The target is an HTH luxR-type domain-containing protein from Pseudomonadota. Domains of this family are best known as the DNA-binding parts of bacterial transcription regulators.

Target sequence: METITRGKWTGHLGMLLAPRELEALLWVAQDLTTKEIARLMEVSPGTVANGIERVIHKLKAKRRMDAVMKAWDQKIISPLALPLPALSPCML

The binder is an 87-residue helical minibinder.

Starting design: MSEAERLALELLAVIRERAARSSGRDLEFHQFQIRPVEEALAALRASDWSDEEKLRQLKAYIEALAIVKNEGGKDNFNVGEEFKRLQ

Co-folded model of the target and the binder:
């Protein structure tokens, strides 16, 4: 399984979100503005805004923070801290 | 029980109480927070980390959770501030 990490968050490639969409959402999860994300990703703010709108639509979310919540719940993204055990053999 | 596990349990109790008194958007917000904190507690219990490392890991995780705002709801509960209060 392929992942990307941005700051303090990790995302899983090959799921619902395209790579650039996933990257943008990882920055949204860290409370960055569209302008800040655009600078980091070296694209226009409009490109970021459109990408976030696609994320919101794909996740059937109401707003950008709702999209973060839904992606986290679906295991598409997660914080880097406290990496969840995949299924501990001791717990099966 | 480590200090981190105790804090996670106490935080869960607070969030569950607020969820029990909430409806609509506020309820969705609190319900969202319950599962990540339950998973954090499970990870702390399963790890071989020292008590100090467990606390450091929990703090970073809760800070990440605290970024997620209650968009469109009325409850201003901040899980990060509650975590500090419980310490």

Every structure and every verdict on binding here is computed; nothing has been measured at the bench.

The starting design meets the target with its second and third helices and the loop that follows them. The centre is greasy: binder Phe32, Pro36, Tyr61 and Leu65 lie against target Trp72, with target Met69 beside it. Binder Leu44, Trp49 and Gln57 hold target Leu82, in a loop near the target's C-terminus, and Ala64 sits against target Trp9 and Pro79. Charge surrounds this core. The target offers Lys62, Arg63 and Lys75 as well as Asp31, Asp66 and Asp73. Binder Glu28 pairs with Lys62, Arg35 with Asp73, Glu39 with Lys75 and Lys69 with Asp31, while Arg25 lies near Lys62, a like charge. Each variant below is made on the current lead, which at first is this design.

## Phe32 to Lys

The first variant changes Phe32, in the second helix, to Lys. The change is predicted to be damaging, so the starting design remains the current lead. Phe32 packs against target Met69 and Trp72. Lys32 gives up both contacts for a salt bridge with Asp66, and it also sits near Arg63, a like charge. The likely reason is that one salt bridge doesn't repay the loss of an aromatic ring from a greasy patch.

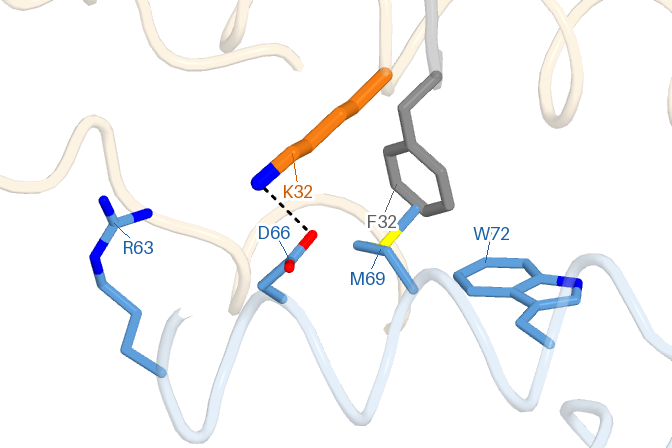
Phe32 to Lys, with the old side chain in gray, the new one in orange, and target residues Arg63, Asp66, Met69 and Trp72 in blue. In every panel, a dashed line is a polar contact in that particular model; only those that persist from model to model count as bonds in the text.

## Ala60 to Ile

Ala60, in the third helix, becomes Ile. Computed binding goes down sharply, and the lead doesn't change. Ala60 makes only slight contact with target Ala81, yet Ile60 makes no lasting contact at all, and Glu71 loses a hydrogen bond to the backbone of Asp66. Ile is much bulkier than Ala, so a lack of room is a plausible cause, though the contacts don't show it directly.

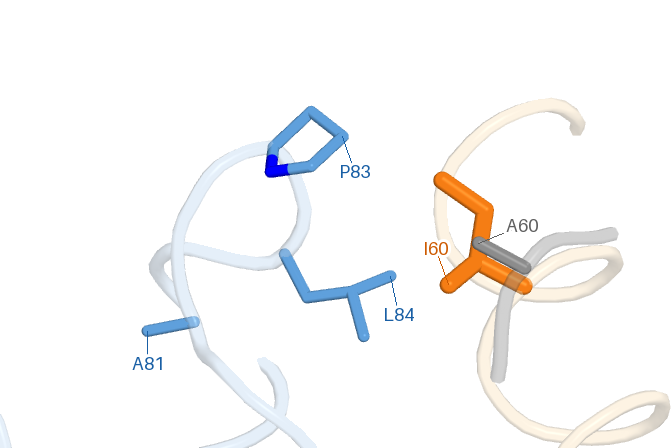
Ala60 to Ile, shown with target residues Ala81, Pro83 and Leu84.

## Arg25 to Glu

This variant reverses the charge at position 25, in the second helix. The change is predicted to be advantageous, and it is carried forward in a new lead. Arg25 sits near target Lys62, positive beside positive. Glu25 packs on Lys62 and forms salt bridges with both Lys62 and Arg63. Swapping a repulsion for two attractions probably explains the gain, which comes even though Glu71 loses its hydrogen bond to the Asp66 backbone.

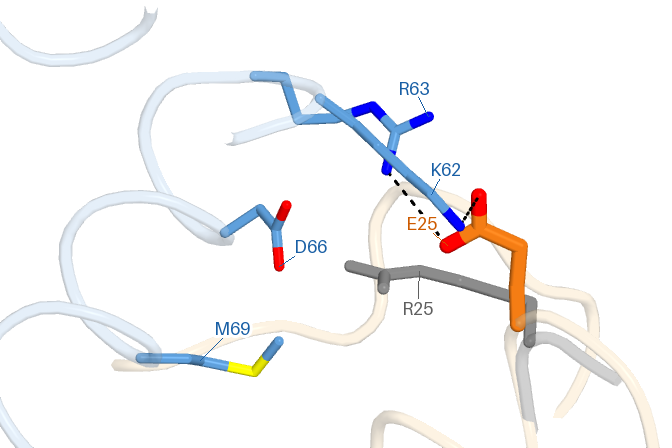
Arg25 to Glu, shown with target residues Lys62, Arg63, Asp66 and Met69.

## Ile67 to Arg

Near the end of the third helix, Ile67 becomes Arg. Computed binding goes up, and Arg67 joins the lead. Ile67 rests on target Gln30 and Asp31, both polar. Arg67 keeps the contact with Gln30 but not the one with Asp31, and no new salt bridge appears. A polar side chain may simply suit these neighbours better than a greasy one. Elsewhere, binder Phe29 now reaches target Met69.

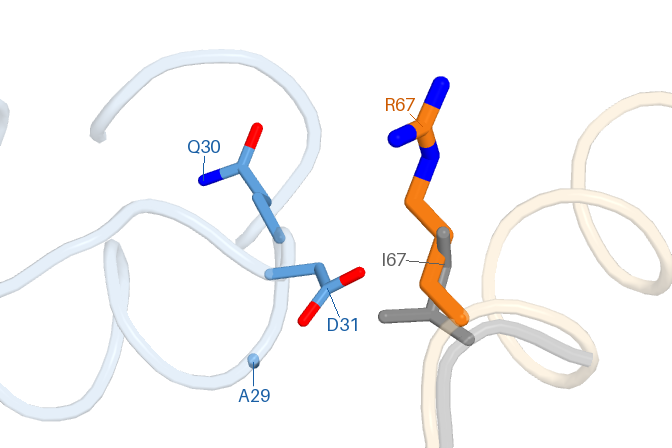
Ile67 to Arg, shown with target residues Ala29, Gln30 and Asp31.

## Pro36 to Lys

Pro36, in the second helix, is changed to Lys. This too is predicted to be advantageous, and the change is kept. Pro36 packs on target Trp72. Lys36 still does, and adds a salt bridge with Asp73, the likely source of the gain. Binder Phe32 now touches Asp73 as well, and Val68 reaches Trp72. One side effect is less welcome: Glu39 ends up near Asp73, a like charge.

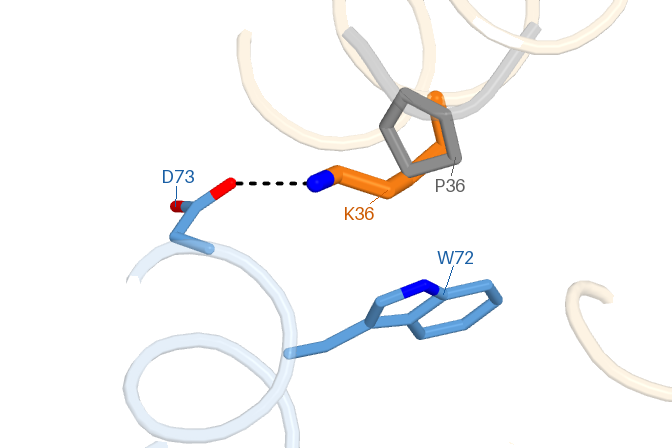
Pro36 to Lys, shown with target residues Trp72 and Asp73.

## Glu71 to His

The next variant puts His at position 71, in the loop after the third helix. The change is predicted to be tolerated, with no clear gain, so the lead stands. Glu71 packs on target Arg63 and Met65 and hydrogen-bonds to the backbone of Met65. His71 loses that bond and only grazes the two residues. Binder Val68 picks up a contact with Met65, which may offset part of the loss.

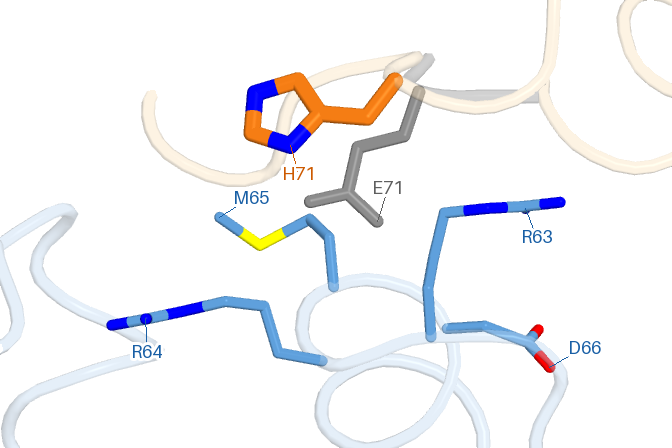
Glu71 to His, shown with target residues Arg63, Arg64, Met65 and Asp66.

## Glu71 to Asp

Here Glu71 becomes Asp, which has the same charge on a shorter side chain. Computed binding stays level, and the lead keeps Glu. Asp71 makes the same contacts: packing on Arg63 and Met65, and the hydrogen bond to the Met65 backbone. With charge and contacts both preserved, a flat result is unsurprising.

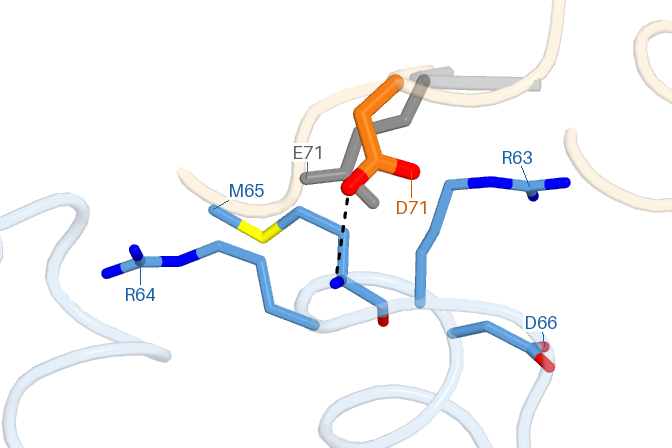
Glu71 to Asp, shown with target residues Arg63, Arg64, Met65 and Asp66.

## Tyr61 to Phe

Tyr61, in the third helix, loses its hydroxyl. The change is predicted to be tolerated, and the lead is unchanged. Tyr61 packs against target Trp72, Pro79, Ala81 and Leu82, and Phe61 packs against the same four. The aromatic ring appears to do the work here, with the hydroxyl adding little.

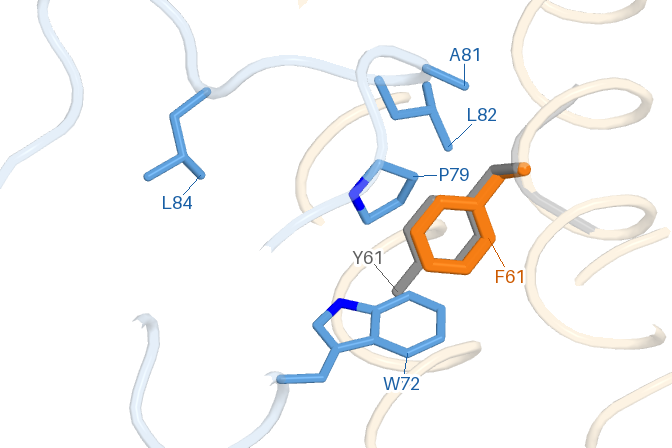
Tyr61 to Phe, shown with target residues Trp72, Pro79, Ala81, Leu82 and Leu84.

## Arg67 to Gln

Position 67 is revisited, with Gln in place of the lead's Arg. Computed binding neither rises nor falls noticeably, so Arg67 stays. Gln67 still packs on target Gln30 and adds a hydrogen bond to its backbone. It does so without a charge, which suggests that polarity matters more here than positive charge.

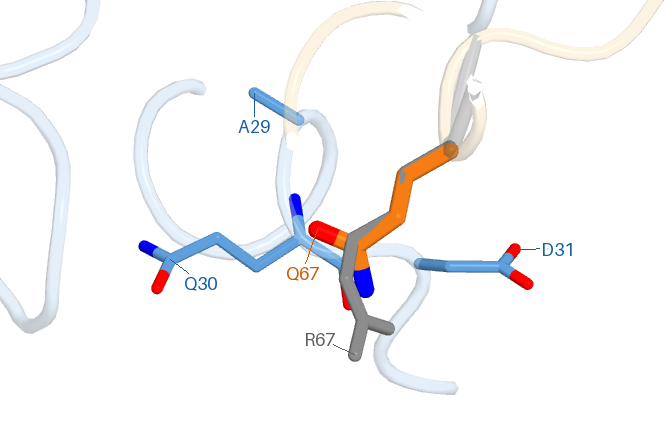
Arg67 to Gln, shown with target residues Ala29, Gln30 and Asp31.

## Glu28 to Leu

Glu28, in the second helix, becomes Leu. The change is predicted to be tolerated, and Glu28 remains in the lead. Glu28 forms a salt bridge with target Lys62, whereas Leu28 hardly meets that residue. Losing the salt bridge has no visible cost, perhaps because Glu25 also pairs with Lys62.

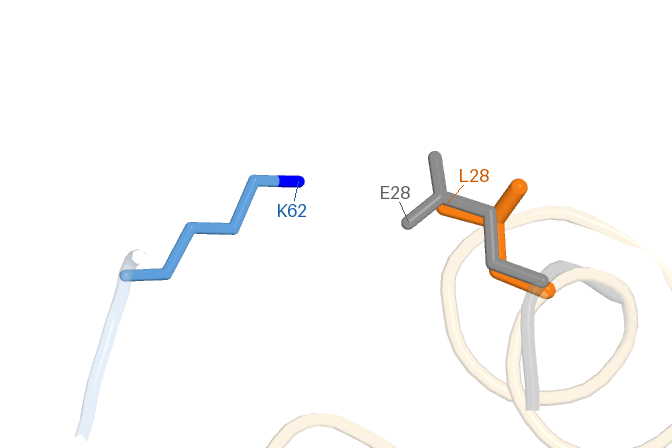
Glu28 to Leu, shown with target residue Lys62.

## Lys69 to Trp

Lys69, in the loop after the third helix, is replaced by Trp. Computed binding holds steady, and the lead keeps Lys. In the current lead Lys69 makes only light contact with target Asp31 and Met65. Trp69 packs properly on Met65, as a large aromatic ring can, but the extra contact brings no predicted benefit.

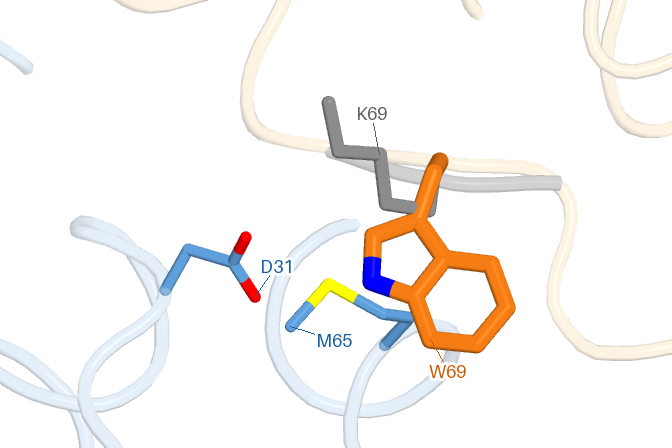
Lys69 to Trp, shown with target residues Asp31 and Met65.

## Lys69 to Arg

The same residue now becomes Arg, keeping its positive charge. This is predicted to be tolerated but no better, so Lys69 stays. Arg69 packs on Asp31 and Met65 and forms a salt bridge with Asp31. The contacts look stronger, and they don't explain why the prediction fails to improve.

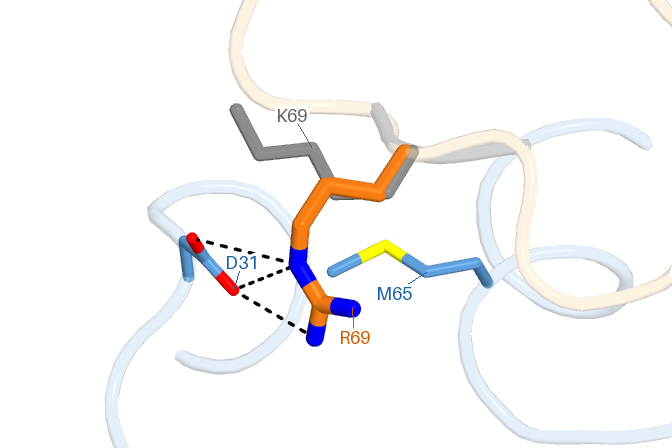
Lys69 to Arg, shown with target residues Asp31 and Met65.

## Arg67 to Lys

Lys takes the place of Arg67. The prediction is again level, and the lead is unaltered. Lys67 packs on target Gln30 just as Arg67 does, and binder Lys69 gains a contact with Met65. The two side chains share a charge and are both long, so it makes sense that they are interchangeable here.

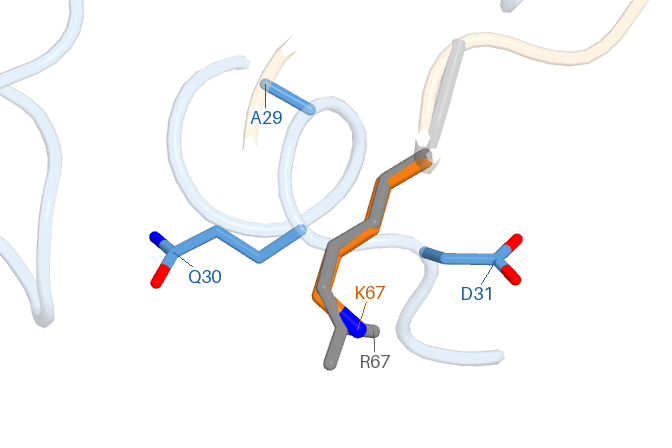
Arg67 to Lys, shown with target residues Ala29, Gln30 and Asp31.

## Trp49 to Phe

Trp49, in a loop of the binder, is trimmed to Phe. The change is predicted to be tolerated, and Trp49 is retained. Trp49 packs on target Leu82 and Pro83. The smaller Phe49 only brushes Leu82. Binder Leu44, Gln57 and Tyr61 also hold Leu82, which may be why the lost packing costs so little.

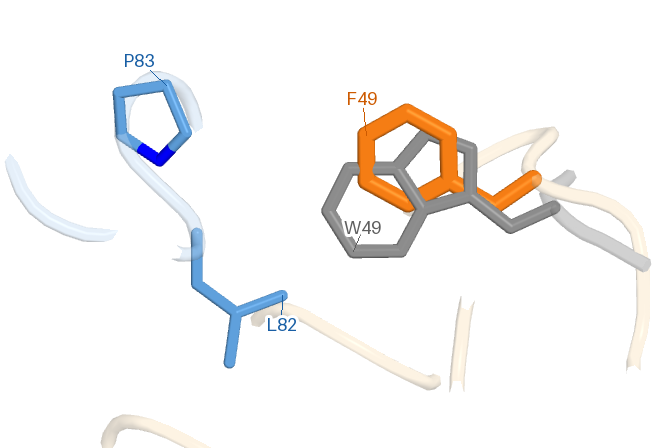
Trp49 to Phe, shown with target residues Leu82 and Pro83.

## Glu25 to Leu

Position 25 comes up again, this time with a greasy side chain. Computed binding is essentially unchanged, so the lead keeps Glu25. Leu25 gives up the salt bridges with Lys62 and Arg63 and scarcely touches Arg63, and Phe29 lets go of Met69. Leu carries no charge, so it at least avoids repelling the two basic residues.

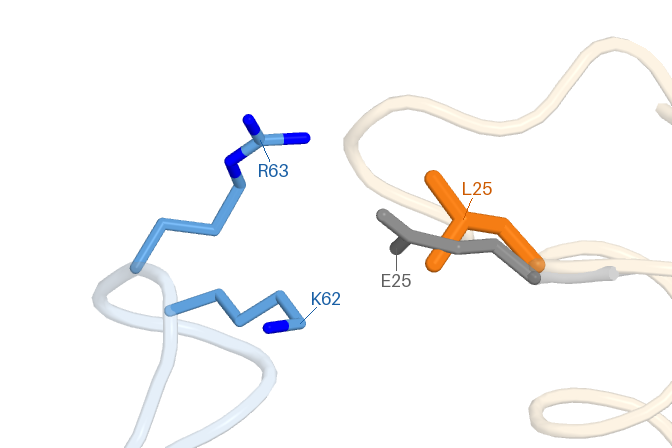
Glu25 to Leu, shown with target residues Lys62 and Arg63.

## Glu25 to Arg

This variant returns position 25 to its original Arg, now in the context of the other changes. It is predicted to be tolerated, and Glu25 remains. Rather than sitting against Lys62, Arg25 now forms a salt bridge with target Asp66, an opposite charge, which may make up for the lost pairs with Lys62 and Arg63. The earlier advantage of Glu over Arg therefore seems to depend on the rest of the design.

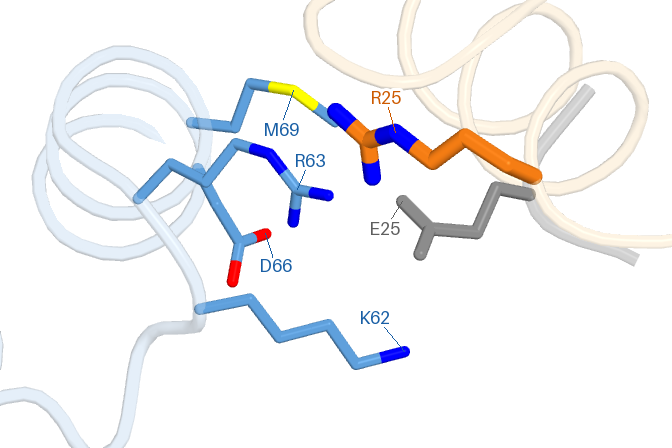
Glu25 to Arg, shown with target residues Lys62, Arg63, Asp66 and Met69.

## Lys69 to Phe

Phe is tried at position 69. Computed binding stays where it was, and so does the lead. Like Trp69, Phe69 packs on target Met65 and gives up the light contact with Asp31. Trading a weak polar contact for a greasy one appears to be neutral here.

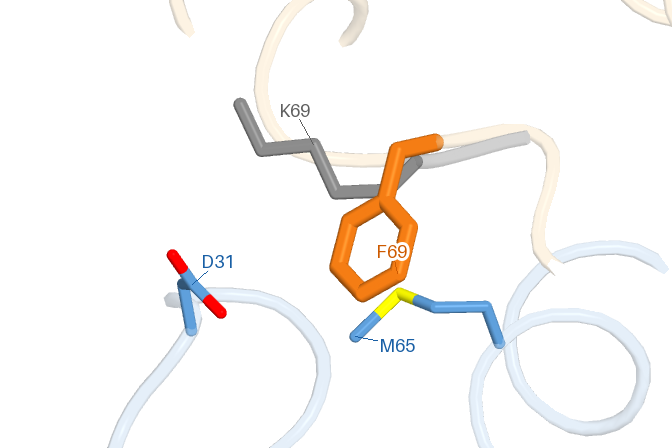
Lys69 to Phe, shown with target residues Asp31 and Met65.

## Glu39 to Met

Glu39, in the second helix, becomes Met. The change is predicted to be tolerated, without improvement, and the lead keeps Glu39. In the current lead, Glu39 sits near target Asp73, a like charge. Met39 removes that repulsion but only skims Leu84, so it may offer too little in return to matter.

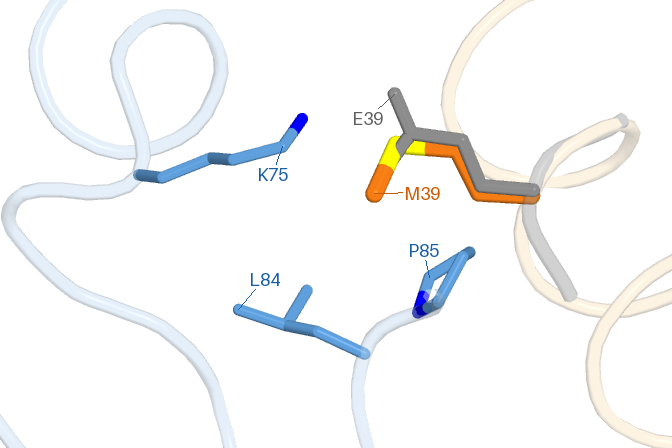
Glu39 to Met, shown with target residues Lys75, Leu84 and Pro85.

## Glu71 to Tyr

Tyr is placed at position 71. Computed binding shows no real movement, and Glu71 stays. Tyr71 packs on target Met65 and hydrogen-bonds to Asp31, in place of the contact with Arg63 and the bond to the Met65 backbone. One set of contacts replaces another, which fits a level result.

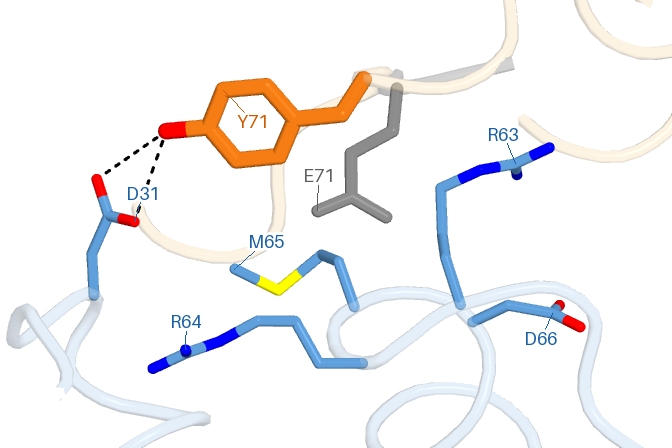
Glu71 to Tyr, shown with target residues Asp31, Arg63, Arg64, Met65 and Asp66.

## The final design

The overall best is the lead carrying Arg25 to Glu, Ile67 to Arg and Pro36 to Lys. Its predicted binding is far better than that of the starting design, and its modelled interface is confident.

Final design: MSEAERLALELLAVIRERAARSSGEDLEFHQFQIRKVEEALAALRASDWSDEEKLRQLKAYIEALARVKNEGGKDNFNVGEEFKRLQ

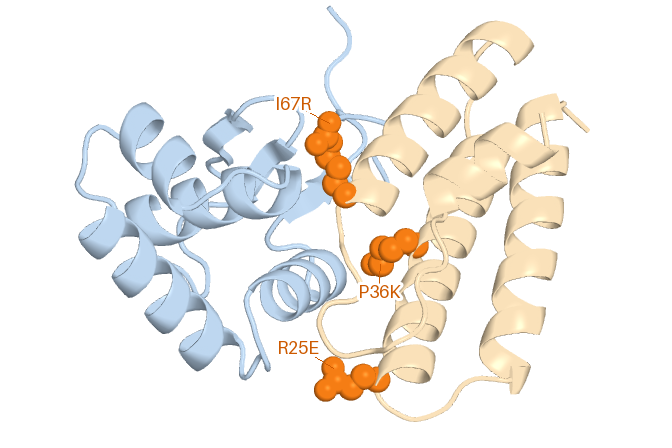
The whole final complex, with the target in pale blue, the binder in pale orange, and the side chains that differ from the start as orange spheres.

## What this target wants from a binder

The predictions favor a greasy, aromatic centre against target Met69 and Trp72. Phe32 belongs there, and Lys in its place is damaging. At position 61 an aromatic ring is enough, with or without the hydroxyl. Position 60 should stay small, since Ile is strongly disfavored.

Around that centre, charge should complement the target. Lys36 is favored over Pro, probably because it reaches Asp73 while staying on Trp72. At position 25, Glu beats Arg in the starting design, but Glu, Leu and Arg come out level later, so its salt bridges with Lys62 and Arg63 are helpful rather than essential. At position 67, beside Gln30, a long polar side chain is favored over Ile, and Arg, Lys and Gln serve equally well.

Positions 28, 39, 49, 69 and 71 tolerate every change tried, so they are places to adjust other properties rather than to seek binding. What to avoid is a charge in the greasy centre, bulk at position 60, and the assumption that one more contact means stronger predicted binding.